# Nanobody mutations against a DUF433 domain-containing protein

A tyrosine on one helix of the target, a DUF433 domain-containing protein, was the most distinctive residue of this site: both CDR1 and CDR3 of the starting nanobody reached it. All complexes described here were computer models, and the binding outcomes were predicted from them, not measured.

Target sequence: MRHERIEINPAIMNGKPVIRGTRVPVELVLRELGAGMTNEAIIAEHSRLTPDDIRAAQAFAADYLADEDIIYR

Starting nanobody: EVQLVESGGGLVQPGRSLTLSCAASGSTVSEDVMGWYRQAPGKQRELVAAIFVVVIRYADSVKGRFTISRDNAKNSIYLQMNSLRPEDTALYYCARIEFSARRERYWGQGTQVTVSS

Predicted starting complex, target first:
């Protein structure tokens, strides 16, 4: 699976997956969704994010649980 | 240090149910990937179910029969196993997987589930 909107870089957040071009961790996006926040509320808090970035975070996490290493430029 | 302690295994008849529990210490179940793996004699350890925040994954062989859940207040995860089959007989392990490039895994001691007439 391709995850073009996700970046894994040891120099960024100790290698935690982040939204590309930001320091927003995938984990944080998922926690805000789990707290019941809408896409609009998340974007208001993290203005660099798009709705596609939020969907990408969820898709990446699903593939990560499948134990797949998918890293693309 | 991360410690994971499983419980709830046992001997049951086919078609019955069991609930496995895993209590974590030294880590927070809400912050990393948590999961259940199993290993039958002579076979490789395989994923059964995993949970990360709001995302859940099941092995195809257990979909519709098993349910993973998390209780953050008790720092624990659970596996509800319904409609058990002899093929589900295995040593079940709780696992924590770092959500990072390293993918470091931490395992509990395992709890035995045996499904037999």

Numbering runs sequentially along each chain and follows no antibody scheme. The binder's CDR3 gathered around that tyrosine, target Tyr64, while CDR2 covered target Leu30 and Leu65. All mutations were in the binder, and each design was compared with the parent, the best design up to that point.

1. Val53Leu ranked about level with the parent. This CDR2 valine rested against target Leu30 and Arg31, and the longer leucine kept both while also reaching Glu27. A hydrocarbon has little to offer a carboxylate, which may be why the extra reach made no difference. Valine stayed.

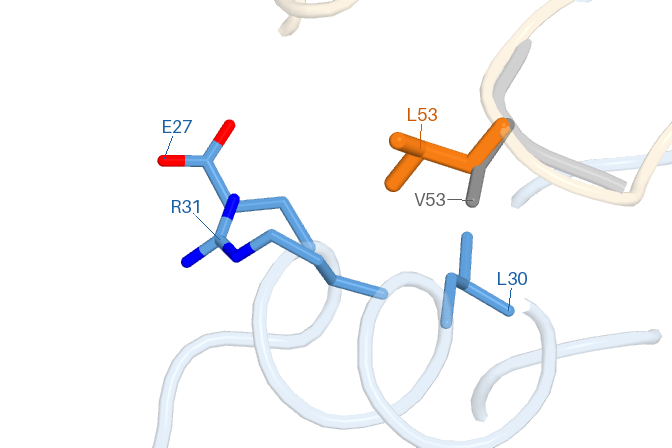
Val53Leu, with the old side chain in gray, the new one in orange and target Glu27, Leu30 and Arg31 in blue. The close-ups each come from a single predicted structure, whose polar contacts are dashed; some don't hold up in repeat predictions, and the text doesn't count them.

2. Glu98Gly left predicted binding essentially unchanged and was not kept. This CDR3 residue hydrogen-bonded to target Tyr64 through its backbone, and glycine did the same, suggesting that the glutamate side chain was dispensable.

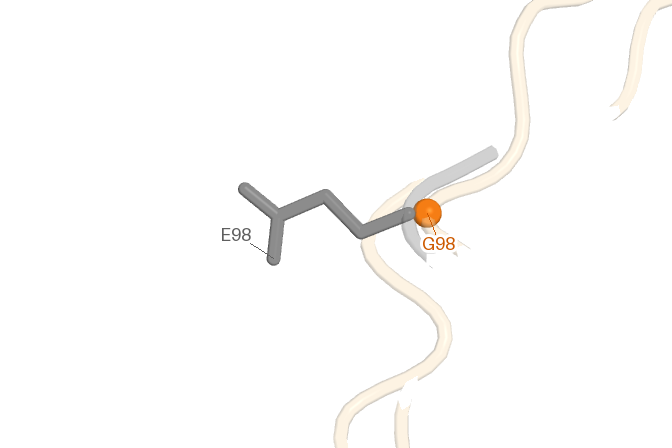
Glu98Gly, with no target residue near enough to be drawn.

3. For Val53Tyr, the predicted effect was neutral. Like leucine, tyrosine added target Glu27 to the existing contacts with Leu30 and Arg31. The position apparently had room for larger side chains without rewarding them, and the parent stood.

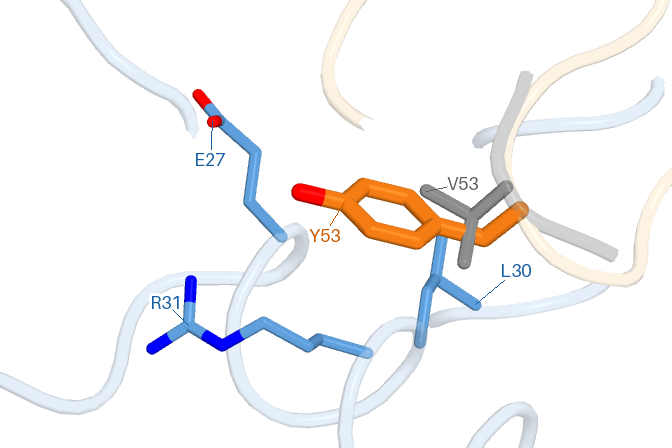
Val53Tyr beside target Glu27, Leu30 and Arg31.

4. Phe99Trp + Arg103Ile ranked lower and was dropped. In the parent's CDR3, Phe99 sat among target Pro17, Val26, Phe60 and Tyr64, while Arg103 lay against Tyr64 and formed salt bridges with Asp67 and Asp69. The mutant could not be placed reliably. Crowding by tryptophan or loss of the positive charge could each have been responsible.

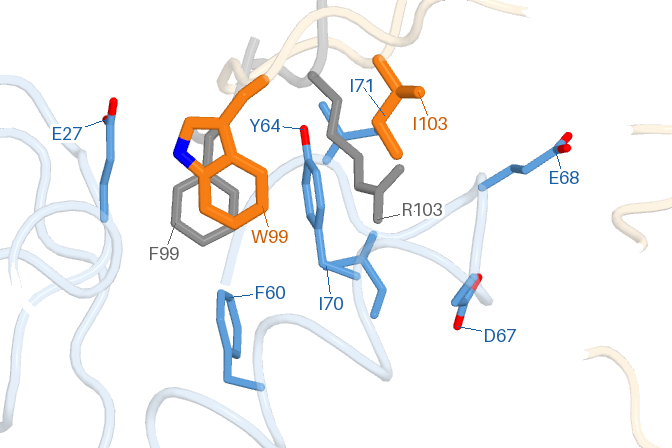
Phe99Trp + Arg103Ile with target residues including Glu27, Phe60, Tyr64 and Asp67.

5. Val53Phe + Arg103Ile was expected to be a weaker binder, and its modeled position was uncertain. Since position 53 had accepted the similar tyrosine, suspicion fell on isoleucine, which cannot replace arginine's pairing with the target's aspartates. Arg103Ile was never tested alone, however. Neither mutation was kept.

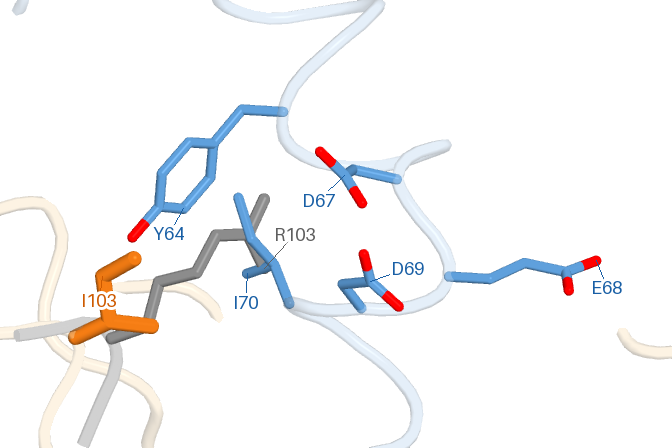
Arg103Ile near target Tyr64, Asp67, Glu68, Asp69 and Ile70.

6. Ile51Trp + Glu98Trp was predicted to diminish binding and was set aside. Ile51 in CDR2 had only grazed target Leu65, and Glu98 had used its backbone to engage Tyr64. No dependable complex emerged. The bulky rings may have disturbed the loops, though their effects could not be separated.

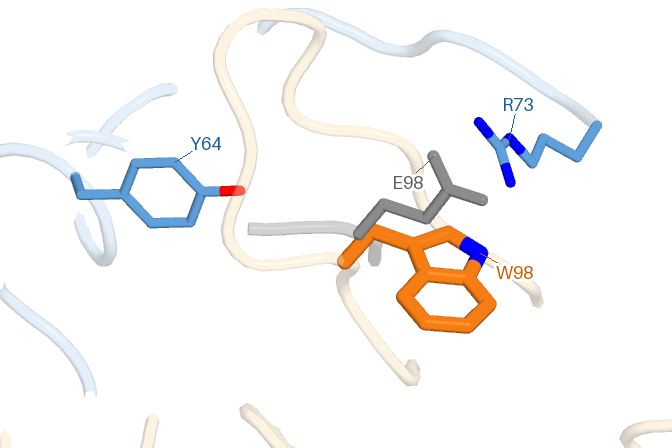
Glu98Trp with target Tyr64 and Arg73.

7. Val55Met + Arg103Glu ranked far lower than the parent, which was retained. Val55 in CDR2 had fitted against target Ala61, Ala62 and Leu65, and the mutant's contacts could not be established. Glutamate at 103 would plausibly be repelled by the aspartates that arginine had attracted, but the longer methionine might also have crowded the helix.

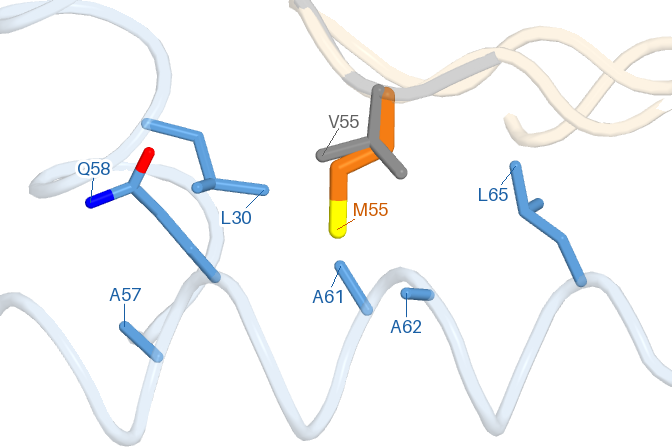
Val55Met laid onto the parent's pose, with target residues including Leu30, Ala61, Ala62 and Leu65.

8. Ile56Leu had a negative predicted effect and was discarded. This CDR2 isoleucine made only marginal contact with target Leu65, and the mutant gave no trustworthy arrangement, so the contacts did not explain the result.

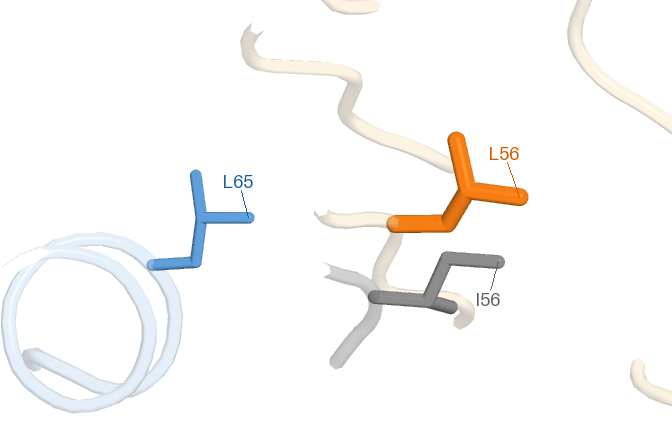
Ile56Leu next to target Leu65.

9. With Glu98Leu, the design ranked lower, and glutamate stayed. The model was too uncertain to show whether the backbone hydrogen bond to target Tyr64 survived. Because glycine had been tolerated, adding a bulky hydrophobic group seemed a likelier cause than removing the charge.

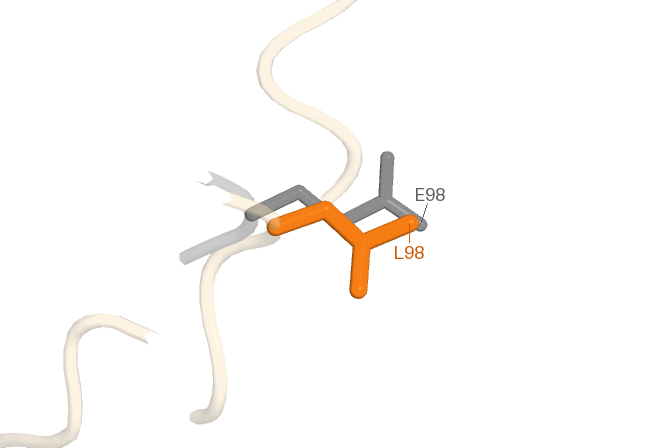
Glu98Leu, with no target residue within drawing distance.

10. Glu31Asp + Arg57His was predicted to boost binding and became the parent. In CDR1, residue 31 only brushed target Glu27 and Arg31, before and after. In CDR2, histidine preserved arginine's packing against target Leu65 and Ala66 and added contact with Asp69, including a hydrogen bond. The binder's framework Leu47 also met target Glu68. The new contacts pointed toward His57, a suitable partner for a carboxylate, but neither mutation was made alone.

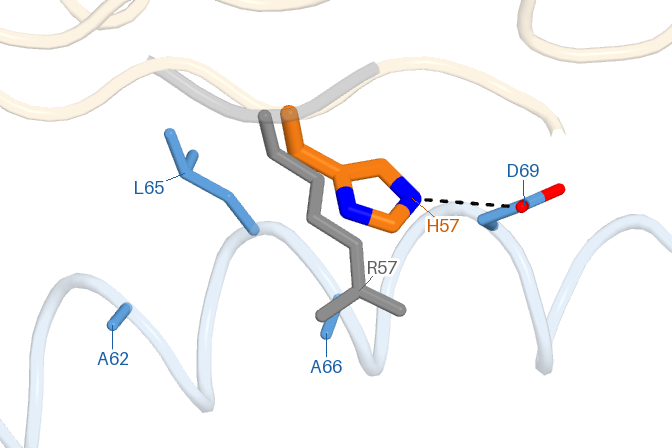
Arg57His with target Ala62, Leu65, Ala66 and Asp69.

11. Ile97Glu made no appreciable difference to the ranking and was not adopted. The CDR3 isoleucine had leaned on target Glu68, whereas glutamate touched Tyr64 and hydrogen-bonded to it. Binder Val55 also reached target Leu30. The gains and the loss seemed to balance.

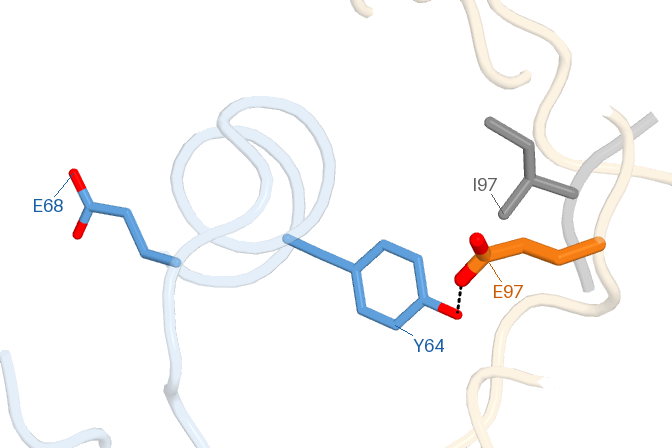
Ile97Glu beside target Tyr64 and Glu68.

12. Arg105Phe was expected to bind about as well as the parent, so arginine remained. In CDR3, it had formed a salt bridge with target Glu68 and both packed against and hydrogen-bonded to Tyr72. Phenylalanine found no lasting partner, while binder Val55 gained target Leu30. The arginine's interactions apparently mattered little or were offset.

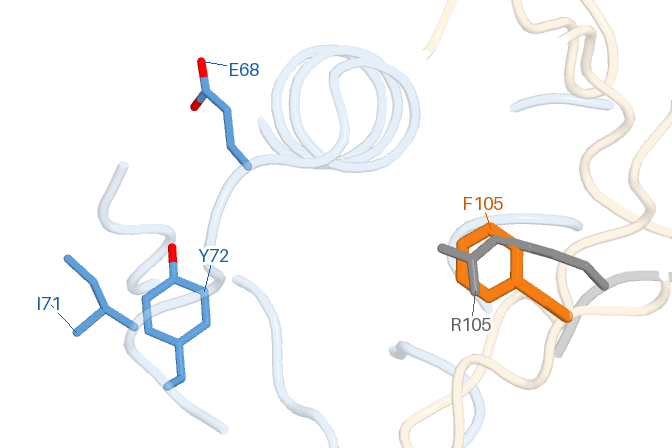
Arg105Phe with target Glu68, Ile71 and Tyr72.

13. The predicted effect of Phe52Ile was strongly negative. The CDR2 phenylalanine had spanned target Glu27, Leu30 and Leu65, and without it the binder had no well-defined placement. Isoleucine is also hydrophobic, so the size and flat shape of the ring probably mattered for bridging these helices. Phe52 was retained.

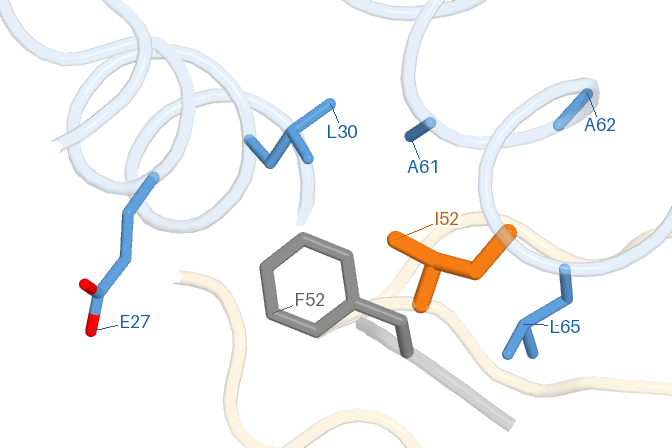
Phe52Ile among target Glu27, Leu30, Ala61, Ala62 and Leu65.

14. His57Asn ranked lower and was rejected. Asparagine still lay against target Leu65 and Ala66 and made a hydrogen bond to the Leu65 backbone, but it lost Asp69, and binder Leu47 parted from target Glu68. The new bond apparently did not make up for leaving the acidic loop.

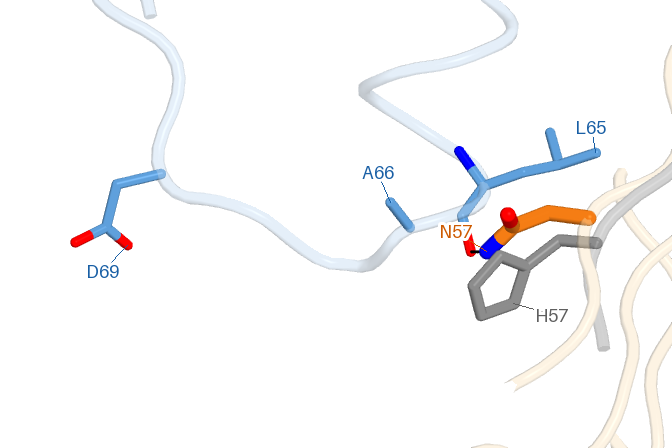
His57Asn near target Leu65, Ala66 and Asp69.

15. Ala59Tyr + Glu98Ala gave what was expected to be a weaker binder, leaving the parent in place. Ala59 in CDR2 had skimmed target Asp69, and tyrosine made no consistent contact. Ala98 kept the backbone hydrogen bond to target Tyr64. These small changes neither explained the decline nor showed which mutation caused it.

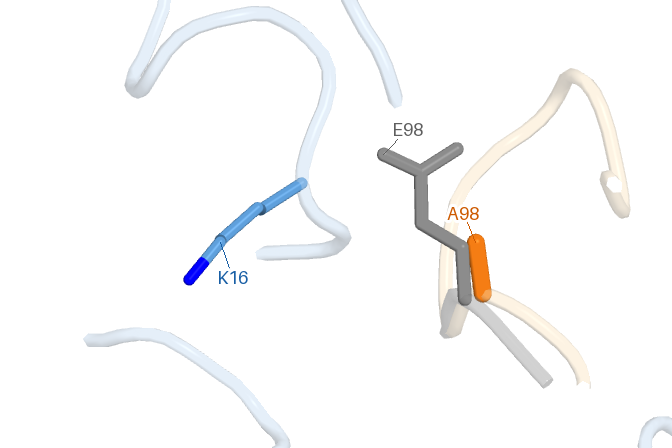
Glu98Ala with target Lys16.

16. Phe99Asn ranked on a par with the parent and was not carried forward. The ring's contacts with target Pro17, Val26, Phe60, Ala61 and Tyr64 gave way to packing against Lys16 and a hydrogen bond to Glu27. Binder Asp31 gained a salt bridge with target Lys16 and contact with Glu27, and binder Phe52 reached Tyr64, while the binder's Leu47, Ala50 and Val55 each lost some packing. Polar interactions in a shifted interface may have compensated for the missing ring.

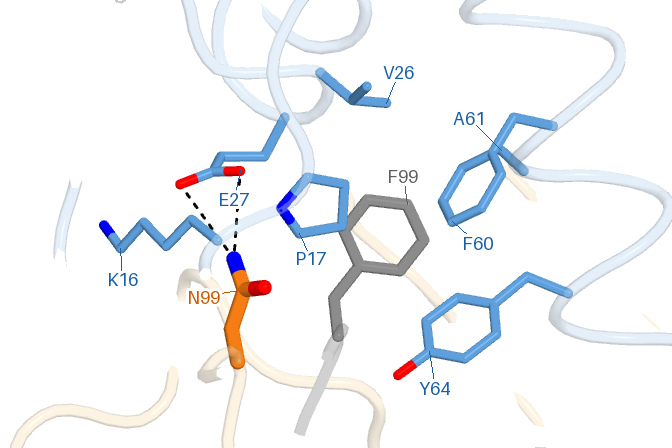
Phe99Asn with target residues including Lys16, Pro17, Glu27, Phe60 and Tyr64.

17. Val54Ile ranked higher and was kept. The CDR2 valine had scarcely reached target Gly34, whereas isoleucine, larger by one carbon, settled against Leu33. Binder Val55 gained target Leu30, binder Ala101 gained Ile8, and binder Arg105 formed a salt bridge with Asp67, although Leu47 lost target Glu68. Broader hydrophobic coverage plausibly accounted for the improvement.

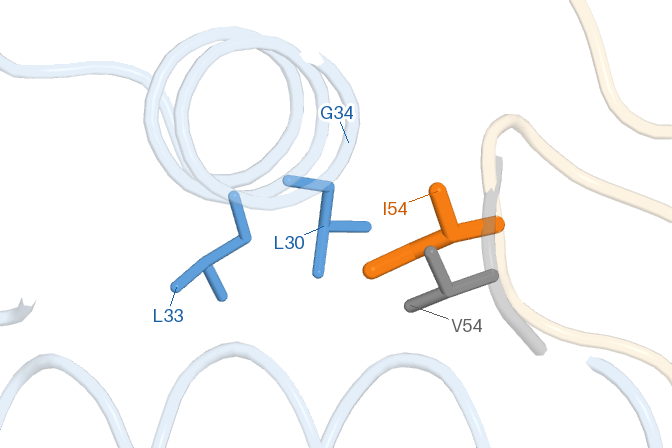
Val54Ile beside target Leu30, Leu33 and Gly34.

The best design overall carried Glu31Asp + Val54Ile + Arg57His and ranked far higher than the starting nanobody.

Final nanobody: EVQLVESGGGLVQPGRSLTLSCAASGSTVSDDVMGWYRQAPGKQRELVAAIFVIVIHYADSVKGRFTISRDNAKNSIYLQMNSLRPEDTALYYCARIEFSARRERYWGQGTQVTVSS

Its interface was predicted with moderate confidence. Binder Asp31 formed a salt bridge with target Arg31 but also sat near the like-charged Glu27. Binder His57 still rested on target Leu65 and Ala66, though its hydrogen bond to Asp69 no longer appeared, which made that bond a tentative explanation for the earlier gain.

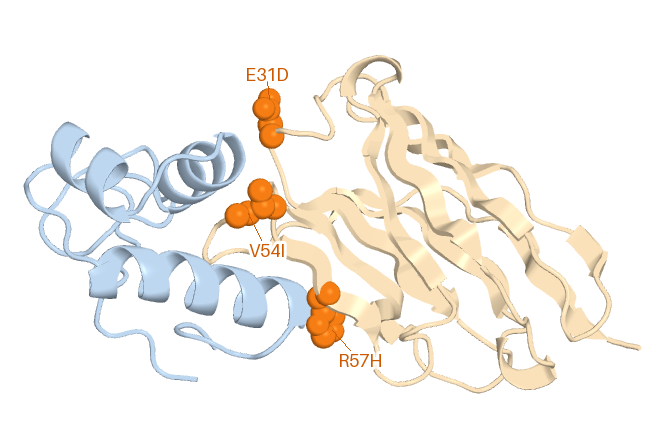
The final complex, with the target in pale blue, the binder in pale orange and the side chains that differ from the start as orange spheres.

Overall, the predictions favored a hydrophobic CDR2 surface across target Leu30, Leu33 and Leu65, with an aromatic ring at binder position 52, isoleucine at 54 and valine retained at 55. Histidine at 57 was preferred to asparagine and, together with Asp31, improved on the starting pair. In CDR3, they favored backbone hydrogen bonds from positions 98 and 100 to target Tyr64 and probably a positive charge at 103 facing Asp67, although that position changed only alongside others. Binder positions 53, 97, 99 and 105 tolerated the replacements tried. The changes to avoid, by these predictions, were removing the ring at 52, placing leucine at 56 or 98 and, less certainly, putting a hydrophobic or acidic residue at 103.